# Minibinder changes against a probable bacterial endonuclease 4

Target, probable endonuclease 4: MIIIGSHVSFGKDQLLTSVKEAISYNSDTFMFYTGAPQNTIRKDIDLEKTKQAQKLMLENNIDINKVICHAPYIVNPASNDPVKQEFAISFLKEELRRCNLMGIKQMVLHPGSAVSETREEGLNNIVKVLNAVLDNDYDVKILLETMAGKGNECGINLEEINYLLKNVVDATKLGVCLDTCHLNDSGVAISDFDTYLDDFDKLIGLSKIGCVHVNDSKNPINSHKDRHENIGLGTIGFDNLIKVIYSKRLENIPFILETPYVCKEDNEKEKIYPPYKFEISMIRNKAFNSSLLEDIRNYYK

Starting binder, 78 residues: MKFKFTYSELLEFVREYFKGTYKDKDDYDIKWDFFRAYNDLLEENLTEKEFDRFVFDVEDIMKEVEDEAEEKEKRRRR

Predicted starting complex, target first:
């Protein structure tokens, strides 16, 4: 039995908003930000709303231990700018504290970009930030996400991820989040995903995988572009993504959709309809729905 | 003096900002500079819910600007 969900809003009612949205998609799990990814304002965690959300998760068979927080995109742990490093340390410490208060066990983090520095310098900056952030008593792991390699992004291959895992002092608090679009765009053949998992297991160990982001890609393999597409409508394709989701080697791992919202019509730019109810249904059925976009549009119209 | 901008006007401002910056800086630095410079303006003109949505729209705009520029460049070189 798979564990599938999507990213969802946090909003005014915080985790309670998130849970209600996840239920509306018939999700087994979800991923959220404690506020907008680039917003510098975070409200205090409302413990009463958190308690209500936890109760609602239990009532709807959502295992809170599989629920994922995502760190904000503005955070660059790889930066050599002291202001940006201090921000990364301070903000991530507070995010881990917020996760702990909510009972959330895992937070996904983009490793960052070395910007104009060498990749080695970027990786060492990430190690420095993580050592400062993970010096705590919280039962919360940081999951380093595999990246597409746009610009000077770090974490673009197994060697870089393994470097971070081996050089952080408390690696028991680190894991990995795979992203199928990022892997495709960084040069991994998703059609031969077992080979990637063999290499991952040999170098890192499959037990380090705490989450998989499931996204199709708008771009061919090795594009380094990071453009998500709806399941089955991109270059990776439905059959290849189903093999990833239903892999016995990833059993009990949460899968999170981050696919784009759907436009009202094909020639419009405004993305307004969330696809997740229909993508989750299609994934559970293991049969591609060639009417996916039409079904989404008809439901929300 | 207070200025009031619509959601659509703010998105158009973002688009013009990124058109002027995307070639010269890393994506992390562009987002950092933008939000540090304009966070107060955004908070004054957007509800909390609109601000959350706006941040995702900013990501989409950055990608659109970059893709449009690359496509235009490819046509010139053919």
């Amino acid at each position: 039995m798979i564990i599938i969900g999507s990213h969802v809003s946090f909003g005014k009612d915080q985790l309670l908003t998130s849970v209600k949205e996840a239920i509306s998609y018939n999700s087994d799990t979800f991923m959220f930000y404690t506020g907008a990814p680039q917003n510098t304002i975070r409200k205090d965690i409302d413990l009463e709303k958190t308690k209500q959300a936890q109760k609602l998760m239990l009532e709807n068979n959502i295992d809170i231990n599989k629920v994922i927080c995502h760190a904000p995109y503005i955070v660059n742990p790889a930066s050599n700018d002291p202001v940006k490093q201090e921000f990364a340390i301070s903000f991530l410490k507070e995010e881990l504290r917020r996760c702990n208060l909510m009972g959330i066990k895992q937070m996904v983090l983009h490793p960052g970009s070395a910007v104009s520095e060498t990749r080695e310098e970027g990786l060492n900056n990430i190690v420095k930030v993580l050592n400062a952030v993970l010096d705590n008593d919280y039962d919360v792991k940081i999951l380093l996400e595999t990246m597409a390699g746009k610009g000077n992004e770090c974490g673009i291959n197994l060697e870089e991820i393994n470097y971070l895992l081996k050089n952080v002092v408390d690696a028991t608090k680190l894991g990995v989040c795979l992203d199928t679009c990022h892997l495709n765009d960084s040069g991994v053949a998703i059609s031969d995903f077992d080979t990637y998992l063999d290499d991952f297991d040999k170098l890192i160990g499959l037990s380090k995988i705490g989450c998989v982001h499931v996204n199709d890609s708008k771009n061919p393999i090795n594009s380094h572009k990071d453009r998500h597409e709806n399941i089955g409508l991109g270059t990776i394709g439905f059959d290849n993504l189903i093999k990833v989701i239903y892999s016995k080697r990833l059993e009990n791992i949460p899968f999170i959709l981050e696919t784009p919202y759907v436009c009202k019509e094909d020639n419009e730019k405004e993305k307004i309809y969330p696809p997740y109810k229909f993508e989750i249904s299609m994934i559970r059925n293991k049969a591609f729905n060639s009417s996916l976009l039409e079904d989404i549009r008809n439901y929300y119209k | 003096m207070k200025f009031k901008f619509t959601y659509s006007e703010l998105l158009e401002f973002v688009r013009e900002y990124f058109k002027g910056t995307y070639k010269d800086k890393d994506d992390y630095d562009i987002k950092w500079d933008f939000f540090r410079a304009y966070n107060d303006l955004l908070e004054e003109n957007l509800t909390e819910k609109e601000f959350d949505r706006f941040v995702f729209d900013v990501e989409d705009i950055m990608k659109e600007v970059e893709d449009e520029a690359e496509e235009k460049e490819k046509r010139r070189r053919r």

The site consists mostly of target loops. In the starting model, the binder's helix 2 lies against a largely nonpolar patch that includes target Ile74 and Phe87. Helix 3 runs past target Tyr33 and Tyr73 toward a basic group: Lys150, Lys225, Arg227 and Lys269. All structures and effects here are computed, and none has been confirmed by experiment.

## 1. Asp29Lys, Lys31Ala, Phe35Val, Arg53Tyr

This mutant is predicted to impair binding severely, and the starting design remains the current lead. No reliable pose emerges. Binder Asp29 normally pairs with target Lys84, which a lysine would likely repel, and valine has less reach than Phe35 toward target Gln38 and Ile74. Lys31 and Arg53 have little contact to lose. No change can be blamed individually.

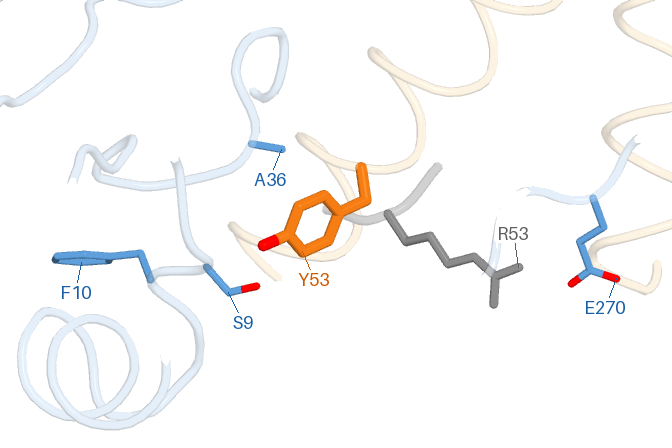
Arg53Tyr laid onto the earlier pose near target Ser9, Phe10, Ala36 and Glu270, with the old side chain gray, the new one orange and target residues blue. These views use one predicted model apiece and draw its polar contacts as dashes; the discussion ignores those that don't recur across predictions.

## 2. Lys49Glu

The modelled interface improves, making this mutant the current lead. Lys49, in helix 3, has no stable partner, whereas glutamate rests against target Gly11. With target Lys12 next door, removing a positive charge may also help.

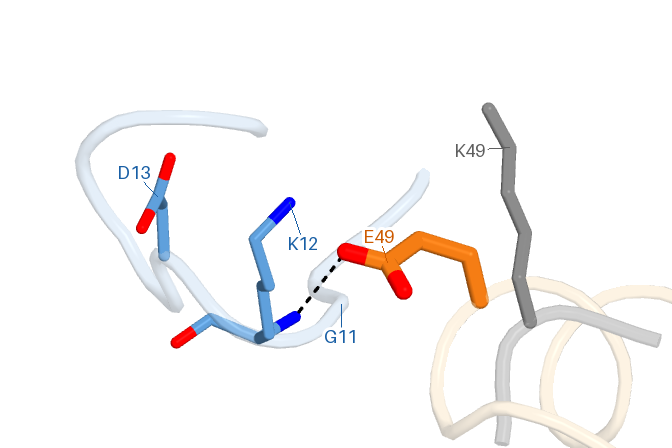
Lys49Glu beside target Gly11, Lys12 and Asp13.

## 3. Asp26Ala, Glu49Asp, Glu66Asp, Glu68Asn

The modelled interface deteriorates sharply, so these changes are dropped. The binder's placement becomes uncertain. Alanine cannot reproduce the side-chain bonding of loop residue Asp26, which hydrogen-bonds to target Ser113. The shorter aspartates may fall short of target Gly11 (from 49) and Lys150 and Arg227 (from 66), while Asn68 lacks the charge that pairs with target Lys269.

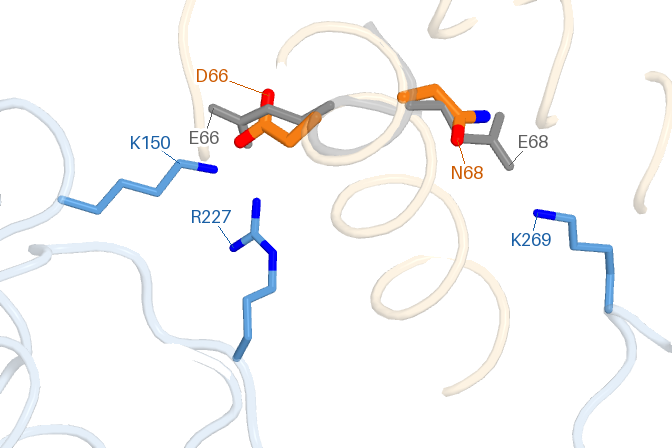
Glu66Asp and Glu68Asn laid onto the earlier pose, with target Lys150, Arg227 and Lys269.

## 4. Asp52Gln

This single change is predicted to impair binding greatly and is not kept. Asp52, in helix 3, hydrogen-bonds to the backbone of target Phe10 and Gly11. Glutamine keeps the Phe10 bond and touches Ser9 and Ala36, but loses the Gly11 bond. Elsewhere, binder Glu43 gains a hydrogen bond to target Asn39, while binder Phe35 and Asn39 lose packing on target Ile74 and Gln38, respectively. A short carboxylate probably fits this loop's backbone amides better than a longer, neutral side chain.

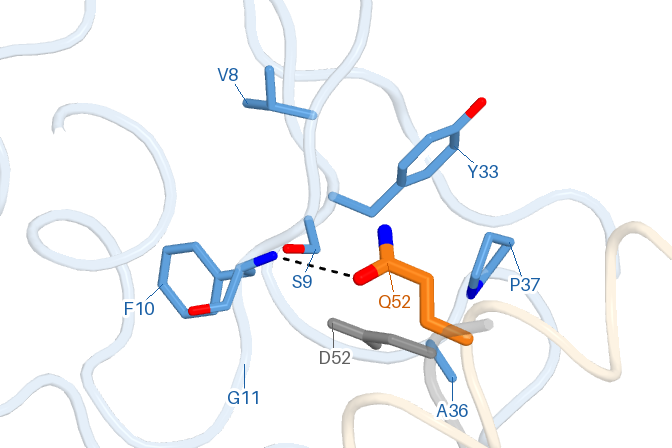
Asp52Gln among target residues including Ser9, Phe10, Gly11 and Ala36.

## 5. Asp29Tyr, Phe56Ile, Glu66Ser, Glu70Gln

Predicted binding is badly impaired, and the current lead stands. The model finds no dependable arrangement. The changes remove the acids facing target Lys84 (from 29), Lys150 and Arg227 (from 66), and Lys225 (from 70). They also take away the Phe56 ring, which lies against target His7, Tyr33 and Tyr73. Any of these losses could matter.

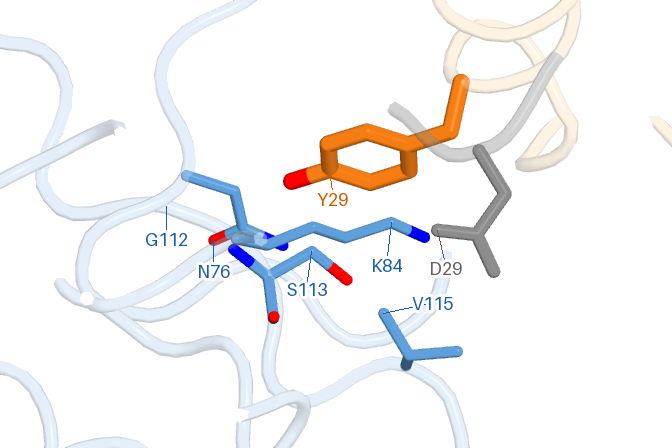
Asp29Tyr laid onto the earlier pose near target Asn76, Lys84, Ser113 and Val115.

## 6. Glu49Tyr, Glu64Val, Glu66Thr, Glu68Asn

With these changes the modelled interface deteriorates drastically, and none is retained. The pose is unresolved. Binder Glu64 only grazes target Lys271, but Glu66 and Glu68 form salt bridges to the basic group, and Glu49 touches target Gly11. Stripping so much negative charge from helix 3 plausibly makes it a poor match for this surface.

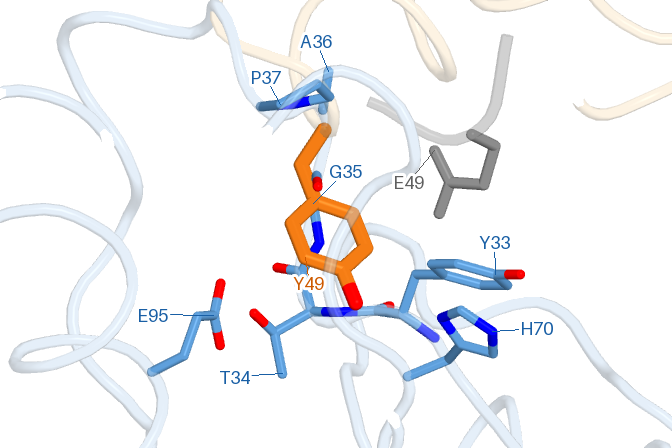
Glu49Tyr laid onto the earlier pose, with target residues including Tyr33, Gly35, Ala36 and Pro37.

## 7. Asp26Trp, Trp32Ile, Lys63Gly

A large impairment of binding is predicted, leaving the current lead in place. There is no trustworthy pose to inspect. Isoleucine may cover target Ile74, Lys84 and Phe87 less well than the Trp32 ring, and tryptophan at 26 may crowd target Ser113 and Val115. Glycine removes the side chain that bonds to the target Asp226 backbone and lies along Arg227, and could also loosen helix 3.

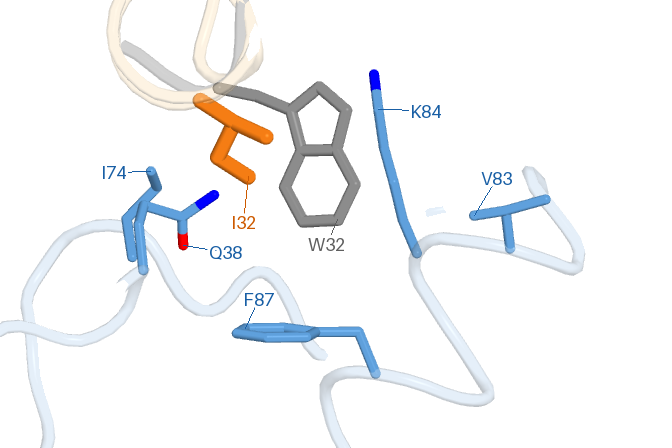
Trp32Ile laid onto the earlier pose beside target Ile74, Lys84 and Phe87.

## 8. Tyr28Asn, Phe35His, Lys63Leu

The modelled interface deteriorates heavily, and the mutant is set aside. It cannot be placed with confidence. Binder Tyr28 nestles among target Ile74, Val75, Asn76, Gly112 and Ser113, a space asparagine probably underfills. Histidine offers target Ile74 a more polar ring than Phe35, and Leu63 has no side-chain donor for the target Asp226 backbone. Their separate effects are unknown.

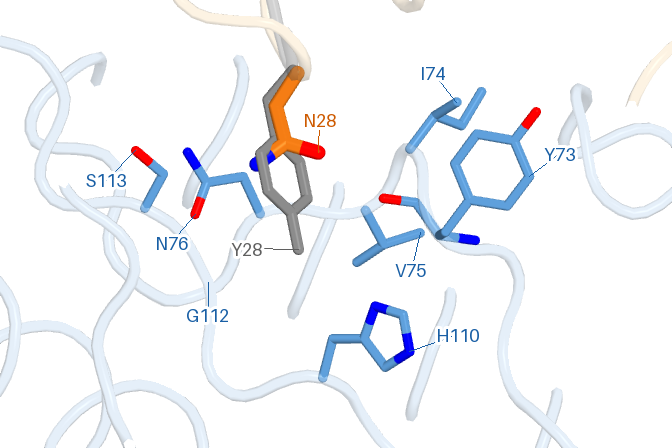
Tyr28Asn among target residues including Ile74, Val75, Asn76, Gly112 and Ser113.

## 9. Trp32Phe, Asn39Ser, Lys63Asn

This combination is predicted to improve binding and becomes the current lead. Phe32 preserves the tryptophan's contacts with target Ile74, Lys84 and Phe87. Asn63 trades the bond to the target Asp226 backbone for one to Arg227, and may ease repulsion there. Ser39 gives up the asparagine's hold on target Gln38.

Binder Phe35 gains packing on target Pro37 and Tyr73, while Tyr28 loses Ile74 and Val75, and Phe56 loses Tyr73. The benefit cannot be assigned to one change.

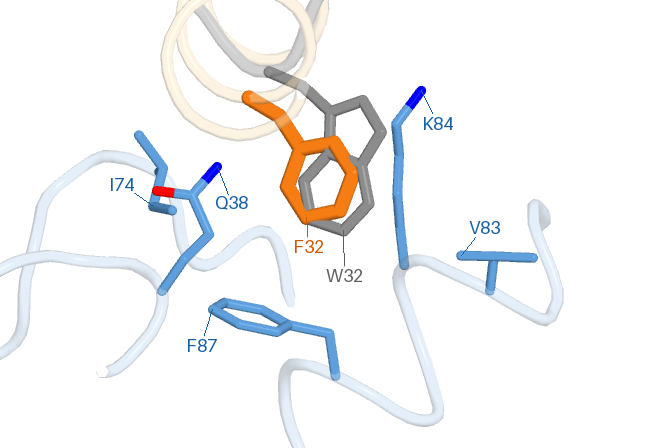
Trp32Phe beside target Gln38, Ile74, Lys84 and Phe87.

## 10. Asp26His, Asp40Pro, Phe51Ser, Val55Gln

Here the modelled interface deteriorates steeply, so nothing carries forward. His26 keeps the contacts with target Ser113 and Val115. Ser51 exchanges packing on target Ala36 and Pro37 for hydrogen bonds to Gln38. Gln55 reaches target Pro37 and stays against Tyr73, but loses its backbone bond to that tyrosine.

Binder Ser39 and Leu42 pick up target Gln38, while Phe32 and Phe35 both leave Ile74. Position 40 has no steady target partner before or after, but proline could distort helix 2 and displace those rings.

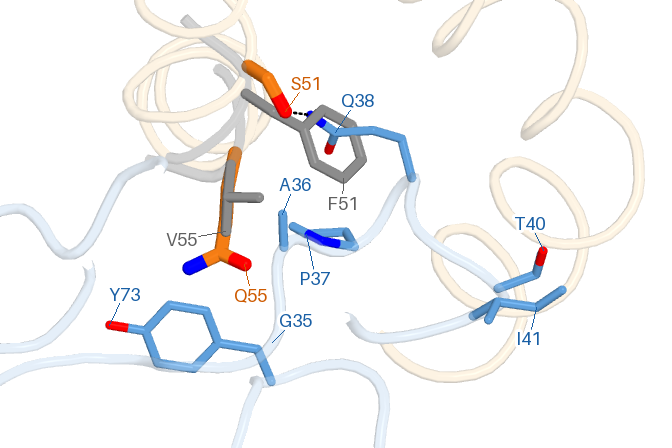
Val55Gln and Phe51Ser near target Ala36, Pro37, Gln38 and Tyr73.

## 11. Phe56Tyr

Predicted binding is essentially unchanged, and the current lead keeps phenylalanine. Tyrosine preserves the packing on target His7 and Tyr33 and adds a hydrogen bond to His7, while binder Phe35 loses target Pro37. The site seems to accept either ring.

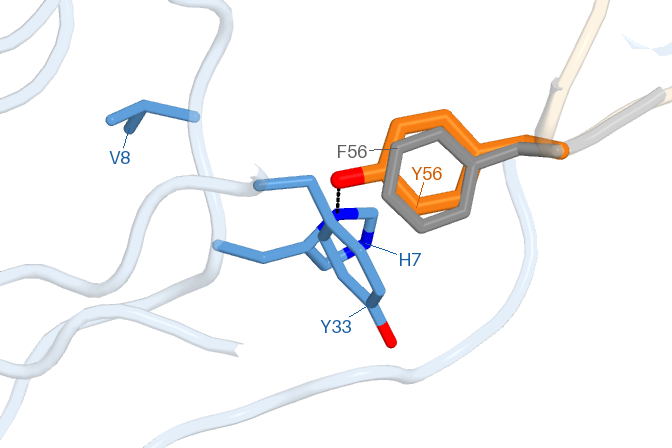
Phe56Tyr with target His7, Val8 and Tyr33.

## 12. Lys25Asn, Arg36Met, Phe51Gly, Val55Gln

The modelled interface improves, and this mutant takes over as the current lead. Met36 packs against target Thr40, where arginine merely brushed Gln38. Gly51 gives up most of the phenylalanine's contact, while Gln55 reaches target Pro37 and keeps both the packing and the backbone bond with Tyr73. Loop position 25 stays without a stable partner.

Binder Tyr28 gains packing and a hydrogen bond with target Glu153, and Asp29 gains contact with Val115. Val55Gln also appears in mutant 10, so it does not decide the outcome alone.

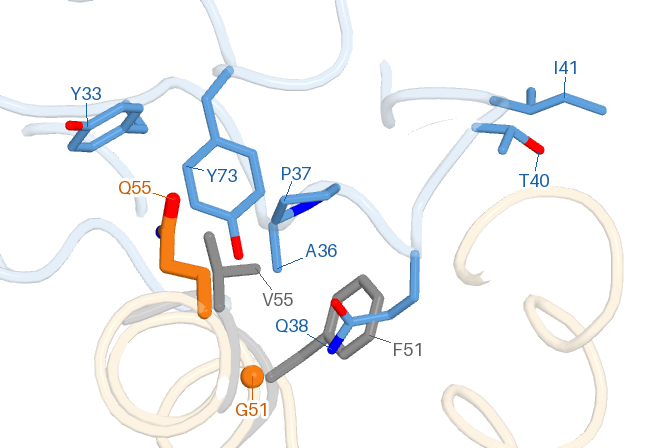
Val55Gln and Phe51Gly near target Ala36, Pro37, Gln38 and Tyr73.

## 13. Glu64Asp

The modelled interface holds steady, and the change is not adopted. Neither acid engages the target consistently from this helix 3 position, which probably explains the tolerance.

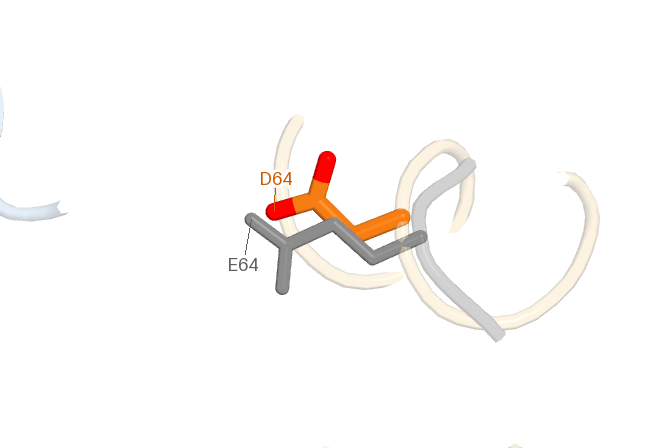
Glu64Asp, with no target residue close enough to draw.

## 14. Lys31Tyr, Glu48Ser, Val58Pro

These changes are predicted to impair binding severely and are discarded. No credible pose remains. Binder Glu48 packs against target Gly11, bonds to the Lys12 backbone and forms a salt bridge with Lys43, a role serine is unlikely to fill. Tyr31 adds bulk where lysine lies against target Tyr73. Val58 hardly meets the target, but proline there could kink helix 3.

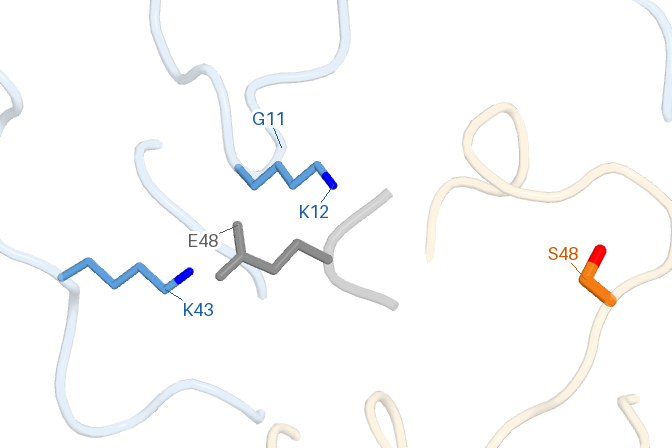
Glu48Ser laid onto the earlier pose beside target Gly11, Lys12 and Lys43.

## The resulting design

Mutant 12 is the best overall: MKFKFTYSELLEFVREYFKGTYKDNDDYDIKFDFFMAYSDLLEENLTEEEGDRFQFDVEDIMNEVEDEAEEKEKRRRR

It carries Lys25Asn, Trp32Phe, Arg36Met, Asn39Ser, Lys49Glu, Phe51Gly, Val55Gln and Lys63Asn. Its interface is modelled with confidence, and its predicted binding is greatly improved over the start. Binder Arg15 still sits near the like charge of target Lys269.

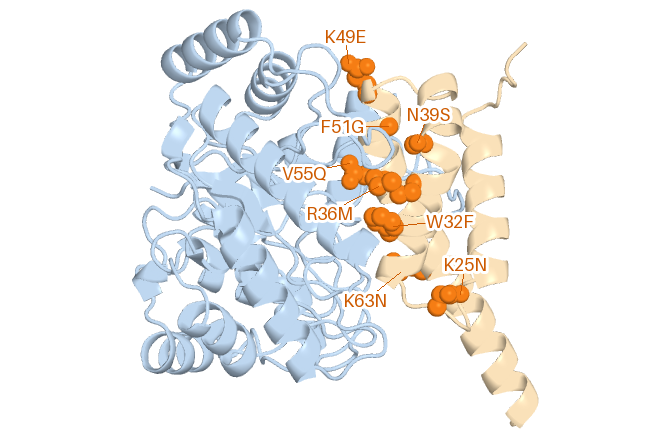
The final complex, with the target pale blue, the binder pale orange and side chains that differ from the start as orange spheres.

## What the target wants

The predictions favor aromatic side chains at binder positions 28, 32 and 35, covering the region around target Asn76, Ile74 and Phe87. Phenylalanine suffices at 32, and either phenylalanine or tyrosine suits 56, against target His7 and Tyr33.

They also favor acids around this core. The clearest evidence, from single changes, supports Asp52 and Glu49 at the target's Phe10 to Lys12 loop. Contacts and combined mutants suggest keeping binder Glu48 for target Lys43, Asp26 for Ser113, Asp29 for Lys84, and Glu66, Asp67 and Glu70 for the basic group. Neutral, polar Asn63 fits beside target Arg227.

Avoid glutamine at 52 and lysine at 49. On the less certain evidence of combined changes, also avoid neutralizing the salt-bridging acids, replacing the core rings with small or aliphatic side chains, and putting proline inside the helices.